# Reading a nanobody interface on a NusG-family protein

## The target and its site

The target is a transcription termination/antitermination protein of the NusG family from *Collinsella aerofaciens*, and the chain used here may be a single domain of it. NusG proteins associate with RNA polymerase and influence transcription elongation. The binder is a nanobody, a single antibody domain that meets its target mainly through three loops, CDR1 to CDR3.

Target sequence: MLVWYVIQVINGREDVVRERIERMVPADAMQELFYPQYQTEIKVHGEWVNTTKPLFPGYLICDTADPRTVQQYLLRMDDFARVLSQDGQFVPLAKEEAQLIGSFTHRGGPRSAHERGPKRR

Starting nanobody: EVQLVESGGGLVQAGGSLRLSCAASGSVSSINILGWYRQAPGKQRVVVASILNEGTVGYSNSVKGRFTISRDNAKNTVYLQMNSLKPEDTAVYYCWLMRGITTTYWGQGTQVTVSS

Modelled complex:
Amino acid sequence: MLVWYVIQVINGREDVVRERIERMVPADAMQELFYPQYQTEIKVHGEWVNTTKPLFPGYLICDTADPRTVQQYLLRMDDFARVLSQDGQFVPLAKEEAQLIGSFTHRGGPRSAHERGPKRR
Amino acid sequence: EVQLVESGGGLVQAGGSLRLSCAASGSVSSINILGWYRQAPGKQRVVVASILNEGTVGYSNSVKGRFTISRDNAKNTVYLQMNSLKPEDTAVYYCWLMRGITTTYWGQGTQVTVSS
Repeated sequence: MLVWYVIQVINGREDVVRERIERMVPADAMQELFYPQYQTEIKVHGEWVNTTKPLFPGYLICDTADPRTVQQYLLRMDDFARVLSQDGQFVPLAKEEAQLIGSFTHRGGPRSAHERGPKRR
Repeated sequence: EVQLVESGGGLVQAGGSLRLSCAASGSVSSINILGWYRQAPGKQRVVVASILNEGTVGYSNSVKGRFTISRDNAKNTVYLQMNSLKPEDTAVYYCWLMRGITTTYWGQGTQVTVSS
């Protein structure tokens, strides 16, 4: 079962908080946790350079069947981290949203391995 | 909120071209990602092409080299130029928009039918 939830963190703290969550939350409560990023090119001193940019600054993606348990562990952390919810319910990403995020991040299920690189401007 | 209005669908012979447009209106100042999905008869809705705010694009394998996504930020409009159309491209095409990771909007869909 692959269900992605969103964990909000402080912008700029994503990698540190991701590592702390991975240490705090048992592996059987969370199948995967990642900071969605994408590859692009920027022009530096006249040359195109590959770089990685965050897709959604301030957010992590969590593959879990039990977001309530994940949230209970997050409440014990000093860092701000919370599973996003609406009307008291944890809201998973829709299949289409996960598909889109997967297509840019080279992550999750059958991503297009033949995606062309970013267009030059 | 945000409203998405698609246009440009229709009936075309195989090998032909169509250009889809999607105009976004409403609270559009924070758009991160625009894209196109399609749903063929009896199939799940799948991503076709997407474009990030800074212009990075992604395409599904089935359309690479034939379809081009672009956007006009001044008009808050995304385009899908579809060339070398095949019967398997027949589907309802949906414009799609993410504003941040938490908010998604869908257009009404526009039918594209490619006859042999």

Residues are numbered sequentially along each chain. Every structure and binding outcome below is a computed estimate from modeled complexes, and none has been tested at the bench.

The site combines a strand surface, around the target's Tyr38, Thr40 and Tyr59, with a helix carrying Glu96, Glu97, Leu100 and Phe104. In the starting model, binder CDR2 lies over Tyr38 and Phe104, while CDR3 reaches Phe56, Tyr59 and the helix. Each round below changes the parent sequence, meaning the best design so far.

## The CDR3 tip and its loop pocket

The first round makes three swaps, I33A/E54D/T102L. Next to the parent sequence, this variant is predicted to bind the target better, and all three swaps are carried forward. Binder Ile33 gives up its packing on target Leu100, and Ala33 makes no lasting contact. Asp54 keeps the hydrogen bond to Tyr38 that Glu54 had and adds a salt bridge with Lys53. Thr102 only grazed Leu84, whereas Leu102 packs against Val6, Leu84, Val91 and Leu93, and its backbone hydrogen-bonds to Glu97. A greasy side chain among greasy neighbors probably helps, though the three swaps are not separated.

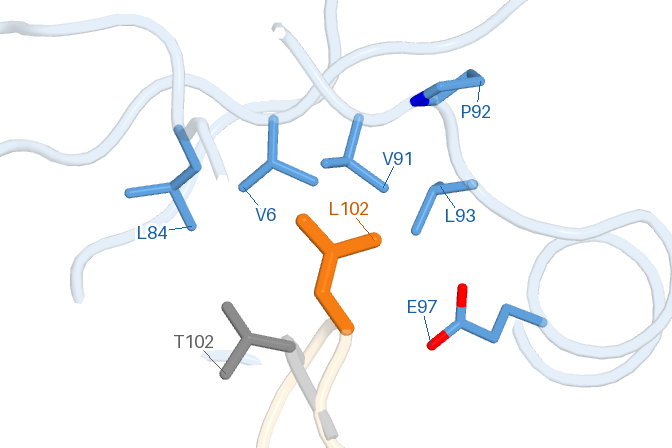
Close-up of T102L, with the old side chain in gray, the new one in orange and the target's Val6, Leu84, Val91, Pro92, Leu93 and Glu97 in blue. In every panel, a dashed line is a polar contact in that particular model; the description keeps to bonds found in a majority of the models.

The next round tries S50F/L52K/I101M/L102D. The predicted effect of this combination on binding is strongly detrimental, so the parent sequence stands. In the parent, Ser50 touches Phe104, Leu52 packs on Tyr38, Leu55 and Phe104, Ile101 sits against Val6, Phe56, Tyr59 and Leu93, and Leu102 fills its pocket. The variant's model settles on no reliable placement, so its new contacts cannot be read. A likely cost is placing charged lysine and aspartate where the parent has greasy leucines.

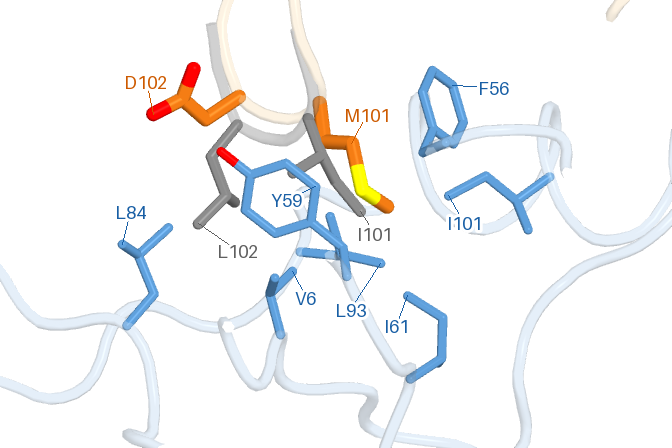
Close-up of I101M and L102D with the target's Val6, Phe56, Tyr59, Ile61, Leu84, Leu93 and Ile101.

The binder is then changed by G58L/I101S/L102K. What follows for predicted binding is severe impairment, and none of the three is kept. Gly58 in CDR2 had only slight contact with Phe104, but Ile101 and Leu102 both had broad hydrophobic contacts. Again the modeled complex is too uncertain to show what replaces them. Small, polar serine and charged lysine are probably poor substitutes for greasy side chains here.

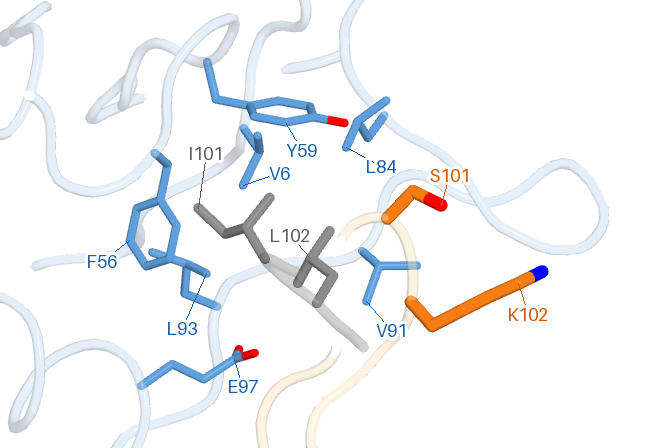
Close-up of I101S and L102K, the variant laid onto the earlier design's pose, with the target's Val6, Phe56, Tyr59, Leu84, Val91, Leu93 and Glu97.

Another round combines V57W/I101K/L102V. The verdict is much reduced predicted binding, and the parent sequence is unchanged. Val57 had slight contact with Phe104. At position 102 the swap is conservative, since valine is greasy too, only smaller. Lysine at 101 is the sharper change, putting a charge where Ile101 met Val6, Phe56, Tyr59 and Leu93, and that may account for much of the loss. With no dependable pose, the shares of the three swaps stay unknown.

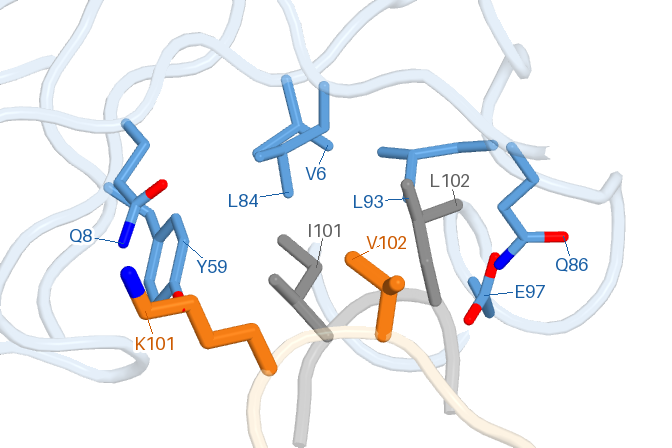
Close-up of I101K and L102V, the variant laid onto the earlier design's pose, with the target's Val6, Gln8, Tyr59, Leu84, Gln86, Leu93 and Glu97.

## CDR2 and CDR3 across the site

Now L52W/D54Y/I101T alters both loops. On this prediction, the three swaps would make binding much weaker, and they are dropped. Leu52 had packed on Tyr38, Leu55 and Phe104, and Asp54 had both its hydrogen bond to Tyr38 and its salt bridge with Lys53. Tyrosine has no charge to pair with that lysine, which is one plausible cost. The variant's own contacts cannot be trusted, because the model does not converge on a placement.

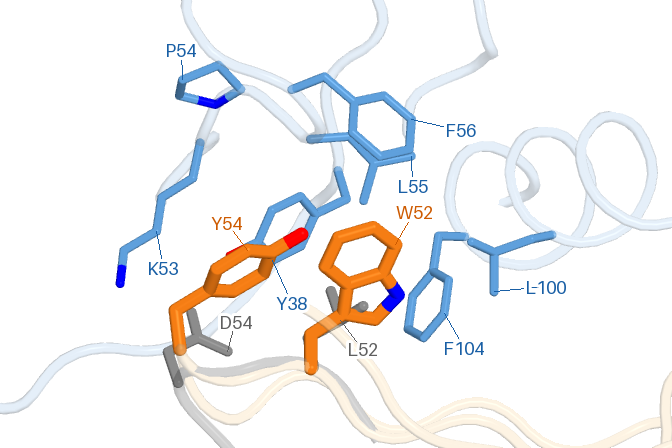
Close-up of L52W and D54Y, the variant laid onto the earlier design's pose, with the target's Tyr38, Lys53, Pro54, Leu55, Phe56, Leu100 and Phe104.

The following round is S50Q/I101L/L102S/T104S. This variant is likely to bind the target about as well as the parent sequence, which is retained. The whole binder shifts. Gln50 reaches Leu100 as well as Phe104, Leu101 keeps Val6, Phe56 and Tyr59 but loses Leu93, and Ser104 hydrogen-bonds to Glu97. Ser102 leaves the greasy pocket almost entirely, and binder Arg45 loses its salt bridge with Glu96. Elsewhere, Leu52 gains Leu100 and Trp96 gains Glu96 and Glu97. The new contacts may simply offset the lost ones.

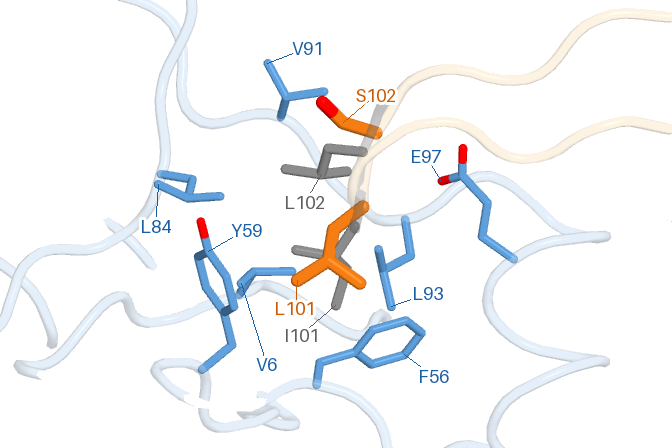
Close-up of I101L and L102S with the target's Val6, Phe56, Tyr59, Leu84, Val91, Leu93 and Glu97.

With I101W/L102Y, two large aromatic side chains enter the CDR3 tip. Next to the parent sequence, this variant is predicted to bind the target worse, and neither swap is kept. Trp101 retains the contacts of Ile101 and adds Leu84 and the target's Ile101. Tyr102 loses Val6 but gains Gln86 and a hydrogen bond to the backbone of Val91. These local gains do not explain the outcome. Losses elsewhere may contribute: Thr56 no longer hydrogen-bonds to Thr40, and Met98 no longer packs on Leu100.

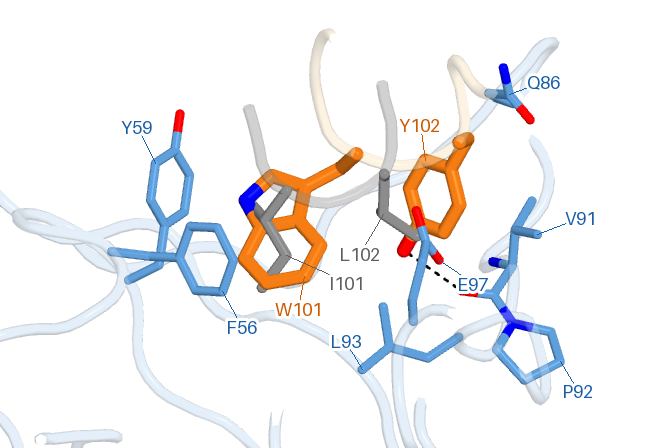
Close-up of I101W and L102Y with the target's Phe56, Tyr59, Gln86, Val91, Pro92, Leu93 and Glu97.

The next set is G55D/V57K/I101P/T104I. Its predicted effect on binding is favorable, and all four swaps join the parent sequence. Asp55 makes no lasting contact, and Lys57 contributes a hydrogen bond from its backbone, not its side chain, to Thr40. Pro101 keeps Val6, Phe56 and Tyr59 while losing Leu93. Thr104 had touched only Glu97; Ile104 also packs on Leu100 and Ile101 of the helix. The pose shifts, bringing Trp96 onto Phe104 and Trp106 onto Leu100. Added hydrophobic contact with the helix is a reasonable explanation, but no single swap can claim the gain.

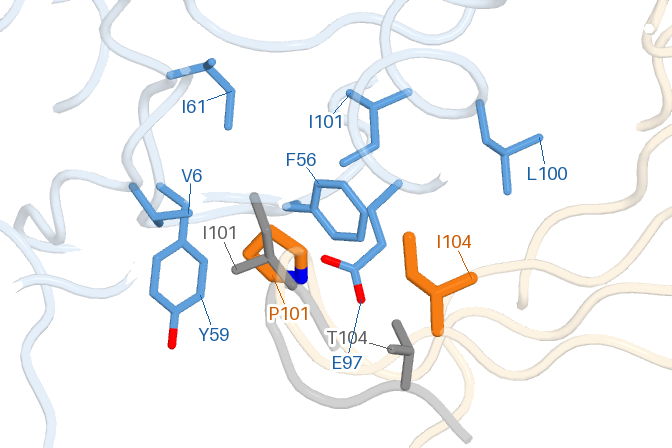
Close-up of I101P and T104I with the target's Val6, Phe56, Tyr59, Ile61, Glu97, Leu100 and Ile101.

## The strand edge and the helix face

The binder is next changed by I31A/G58K. What follows is enhancement of predicted binding, and both swaps are carried forward. Position 31 in CDR1 has no lasting target contact before or after. At 58, glycine's backbone had hydrogen-bonded to Tyr38; the lysine side chain instead hydrogen-bonds to the backbone of Gln39. That longer, polar reach to the strand may help, although the pair was not split.

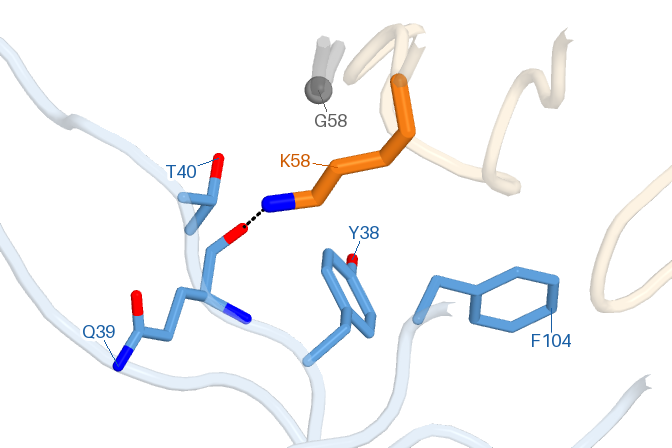
Close-up of G58K with the target's Tyr38, Gln39, Thr40 and Phe104.

Then comes L52I/G100D/I104Q. The verdict is much reduced predicted binding, and the parent sequence stays. Ile52 still packs on Tyr38 and Phe104, as Leu52 did. Asp100 moves from glycine's faint touch on Phe56 to packing on Tyr59, and Gln104 keeps Glu97 but loses Leu100. Asp54 also stops packing on Tyr38, and Met98 leaves Phe104. These changes look too modest to explain so large a drop.

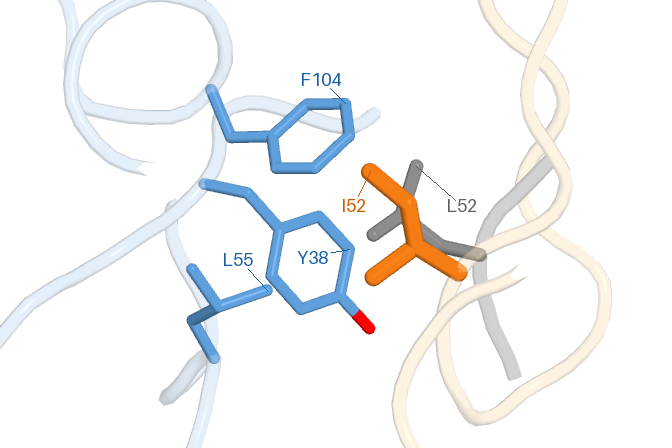
Close-up of L52I with the target's Tyr38, Leu55 and Phe104.

V28I/I104T pairs a remote CDR1 position with the helix-facing one. On this prediction, it would make binding no different, so the parent sequence is retained. Residue 28 touches nothing on the target in either form. Thr104 loses Leu100 but keeps packing on Glu97 and adds a hydrogen bond to it. That polar contact may make up for the lost greasy one, helped by Asn53, which now hydrogen-bonds to Tyr38.

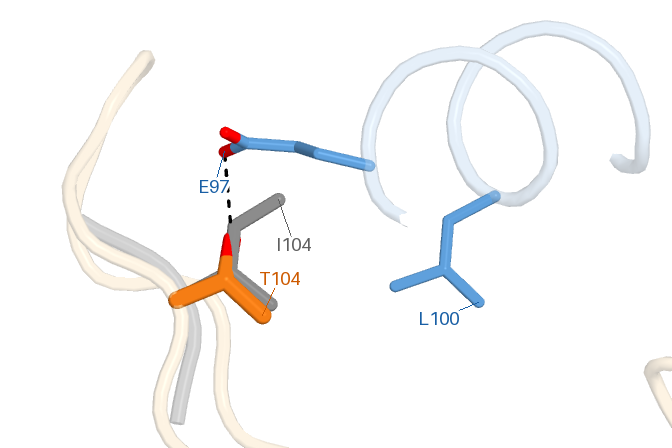
Close-up of I104T with the target's Glu97 and Leu100.

## CDR2 around Lys53 and the strand

D54S/T56Y/K58H changes three neighboring CDR2 positions. This variant is likely to bind the target far less avidly than the parent sequence, and it is set aside. Ser54 keeps a hydrogen bond to Tyr38 but cannot form the salt bridge with Lys53. Tyr56 packs on Tyr38, Gln39 and Thr40, yet gives up threonine's hydrogen bond to Thr40. His58 loses the bond to the backbone of Gln39. The joint loss of charge pairing and hydrogen bonds is a plausible cause.

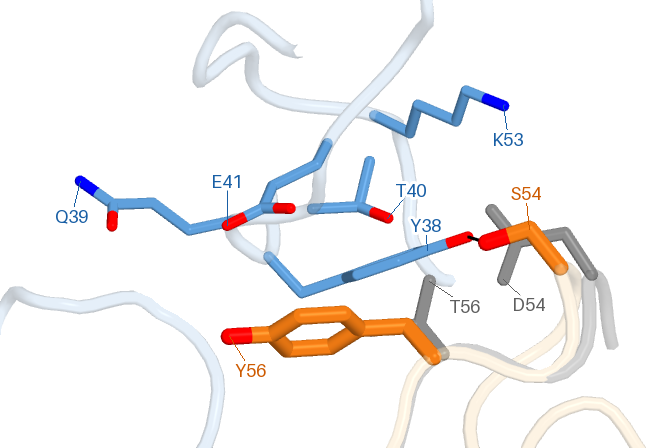
Close-up of D54S and T56Y with the target's Tyr38, Gln39, Thr40, Glu41 and Lys53.

S30G/D54G/G100S/I104T also alters position 54, alongside three others. Next to the parent sequence, this variant is predicted to bind the target equally well, and the parent is kept. Gly54 makes no lasting contact, so the salt bridge with Lys53 disappears. Around it, however, Asn53 hydrogen-bonds to the backbones of the target's Pro54 and Leu55, and Asp55 hydrogen-bonds to Tyr38. Thr104 again hydrogen-bonds to Glu97. These replacements may compensate for the missing aspartate side chain.

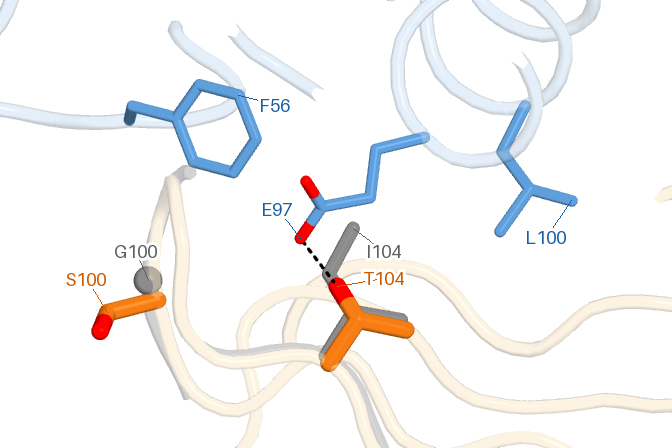
Close-up of G100S and I104T with the target's Phe56, Glu97 and Leu100.

In D54I/K58S/I104R, both loops change once more. The predicted effect on binding is strongly detrimental, and the parent sequence remains. Arg104 does form a salt bridge with Glu97, and Arg45 forms one with Glu96. Against that, Ile54 and Ser58 touch nothing lasting, Met98 loses Ile101 and Phe104, and Trp106 loses Leu100. The new charge pairs probably do not repay the contacts lost on both sides of the site.

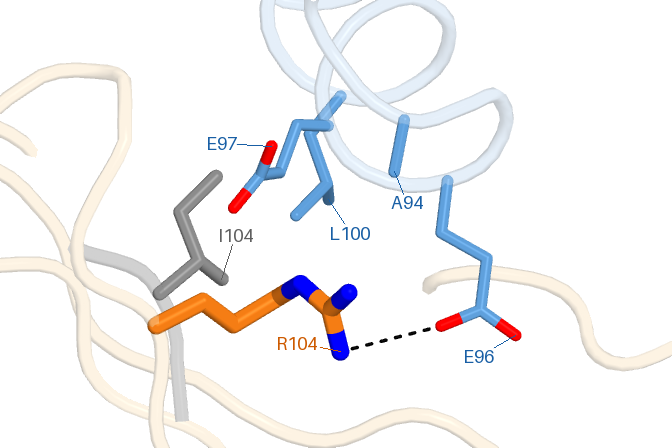
Close-up of I104R with the target's Ala94, Glu96, Glu97 and Leu100.

## All three loops together

The binder is changed by N32S/T56Y/L102I, one swap in each CDR. What follows for predicted binding is impairment, and no swap is kept. Ser32 still packs on Phe56 but loses asparagine's hydrogen bond to the backbone of Leu55. Tyr56 packs on Thr40 and Glu41 without the hydrogen bond to Thr40. Ile102 holds only Leu84, where Leu102 also had Val6, Val91 and Leu93. Although isoleucine is just as greasy, its different shape may fill this pocket less well.

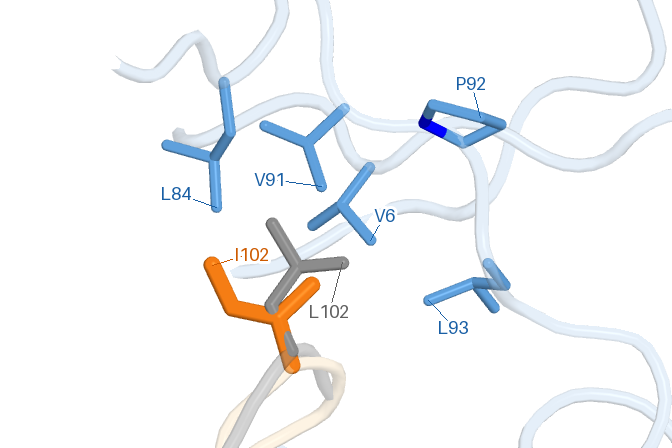
Close-up of L102I with the target's Val6, Leu84, Val91, Pro92 and Leu93.

L52I/D54N/K58R/P101L spreads four swaps over CDR2 and CDR3. The verdict is much reduced predicted binding, and the parent sequence stands. Ile52 repeats leucine's contacts, while uncharged Asn54 makes none that last. Arg58 trades the hydrogen bond to Gln39 for packing on Phe104. Leu101 keeps proline's contacts and adds the target's Ile101, but neighboring Leu102 loses Val6, Val91 and Leu93. Loss of that hydrophobic contact, along with the Lys53 salt bridge, may outweigh the gains.

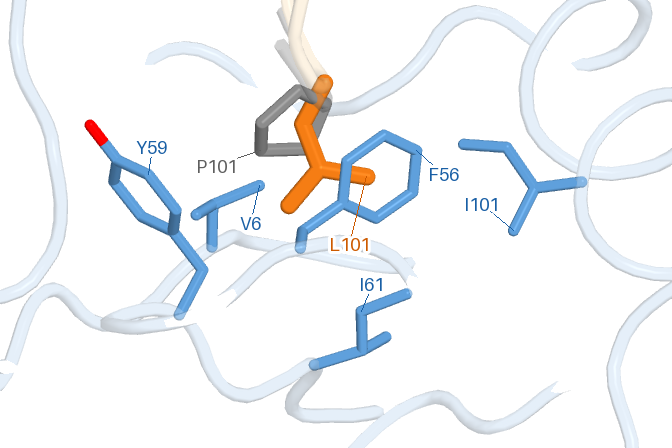
Close-up of P101L with the target's Val6, Phe56, Tyr59, Ile61 and Ile101.

L52I/K58E/G100L tests the same loops differently. On this prediction, it would make binding much weaker, and the parent sequence is unchanged. Leu100 gains packing on Phe56 and Tyr59, and Ile52 again matches leucine's contacts. Glu58, with lysine's charge reversed, barely meets Gln39. Asp54 loses both Tyr38 and Lys53, while Asp55 picks up a hydrogen bond to Tyr38. The lost polar contacts on the strand side probably matter more than the added greasy ones.

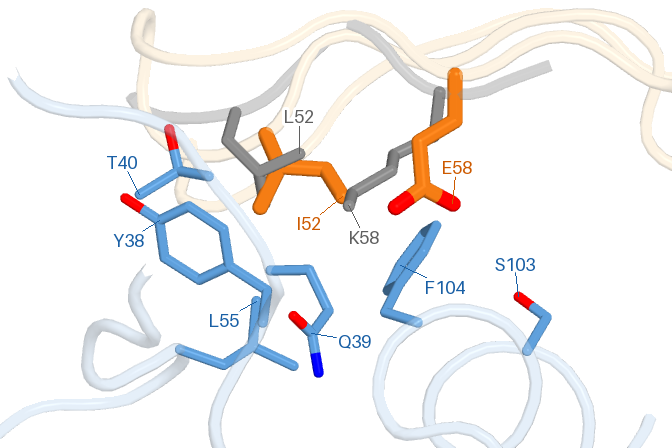
Close-up of L52I and K58E with the target's Tyr38, Gln39, Thr40, Leu55, Ser103 and Phe104.

The best design overall is therefore the parent sequence that emerged from I31A/G58K. It is predicted to bind far better than the starting nanobody.

Best design: EVQLVESGGGLVQAGGSLRLSCAASGSVSSANALGWYRQAPGKQRVVVASILNDDTKKYSNSVKGRFTISRDNAKNTVYLQMNSLKPEDTAVYYCWLMRGPLTIYWGQGTQVTVSS

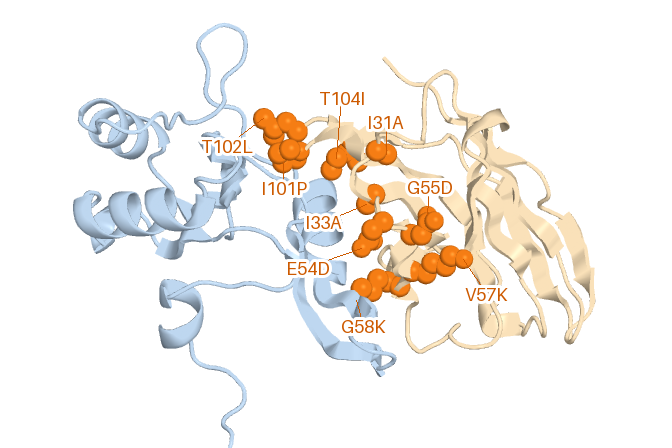
The whole final complex, with the target in pale blue, the binder in pale orange and the side chains that differ from the start as orange spheres.

## What this target wants from a binder

The predictions favor a greasy CDR3 tip. Leucine at 102 suits the pocket of Val6, Leu84, Val91 and Leu93; aspartate and lysine appear only in much weaker variants, and isoleucine loses most of the contacts. Serine was tolerated once, in a shifted pose. At 101, compact proline is favored, while bulk or charge brings no predicted benefit in the combinations tried. At 104, isoleucine serves the helix well, and threonine is an apparent alternative through Glu97.

On the strand side, the predictions favor aspartate at 54 to pair with Lys53, though glycine was tolerated when neighbors supplied other bonds. Lysine at 58 reaches Gln39; histidine, serine, arginine and glutamate all sat in much weaker variants, never alone. Threonine at 56 should keep its bond to Thr40, and asparagine at 32 its bond to Leu55. Leucine at 52 is the safer choice: isoleucine keeps its contacts, yet all three combinations containing it fell sharply, for reasons the contacts do not show.

Trp96, Met98 and Trp106 were never changed, but they supply much of the packing on the helix and merit protection. Above all, avoid putting charge into the greasy pocket, and avoid trading the strand's hydrogen bonds for bulk.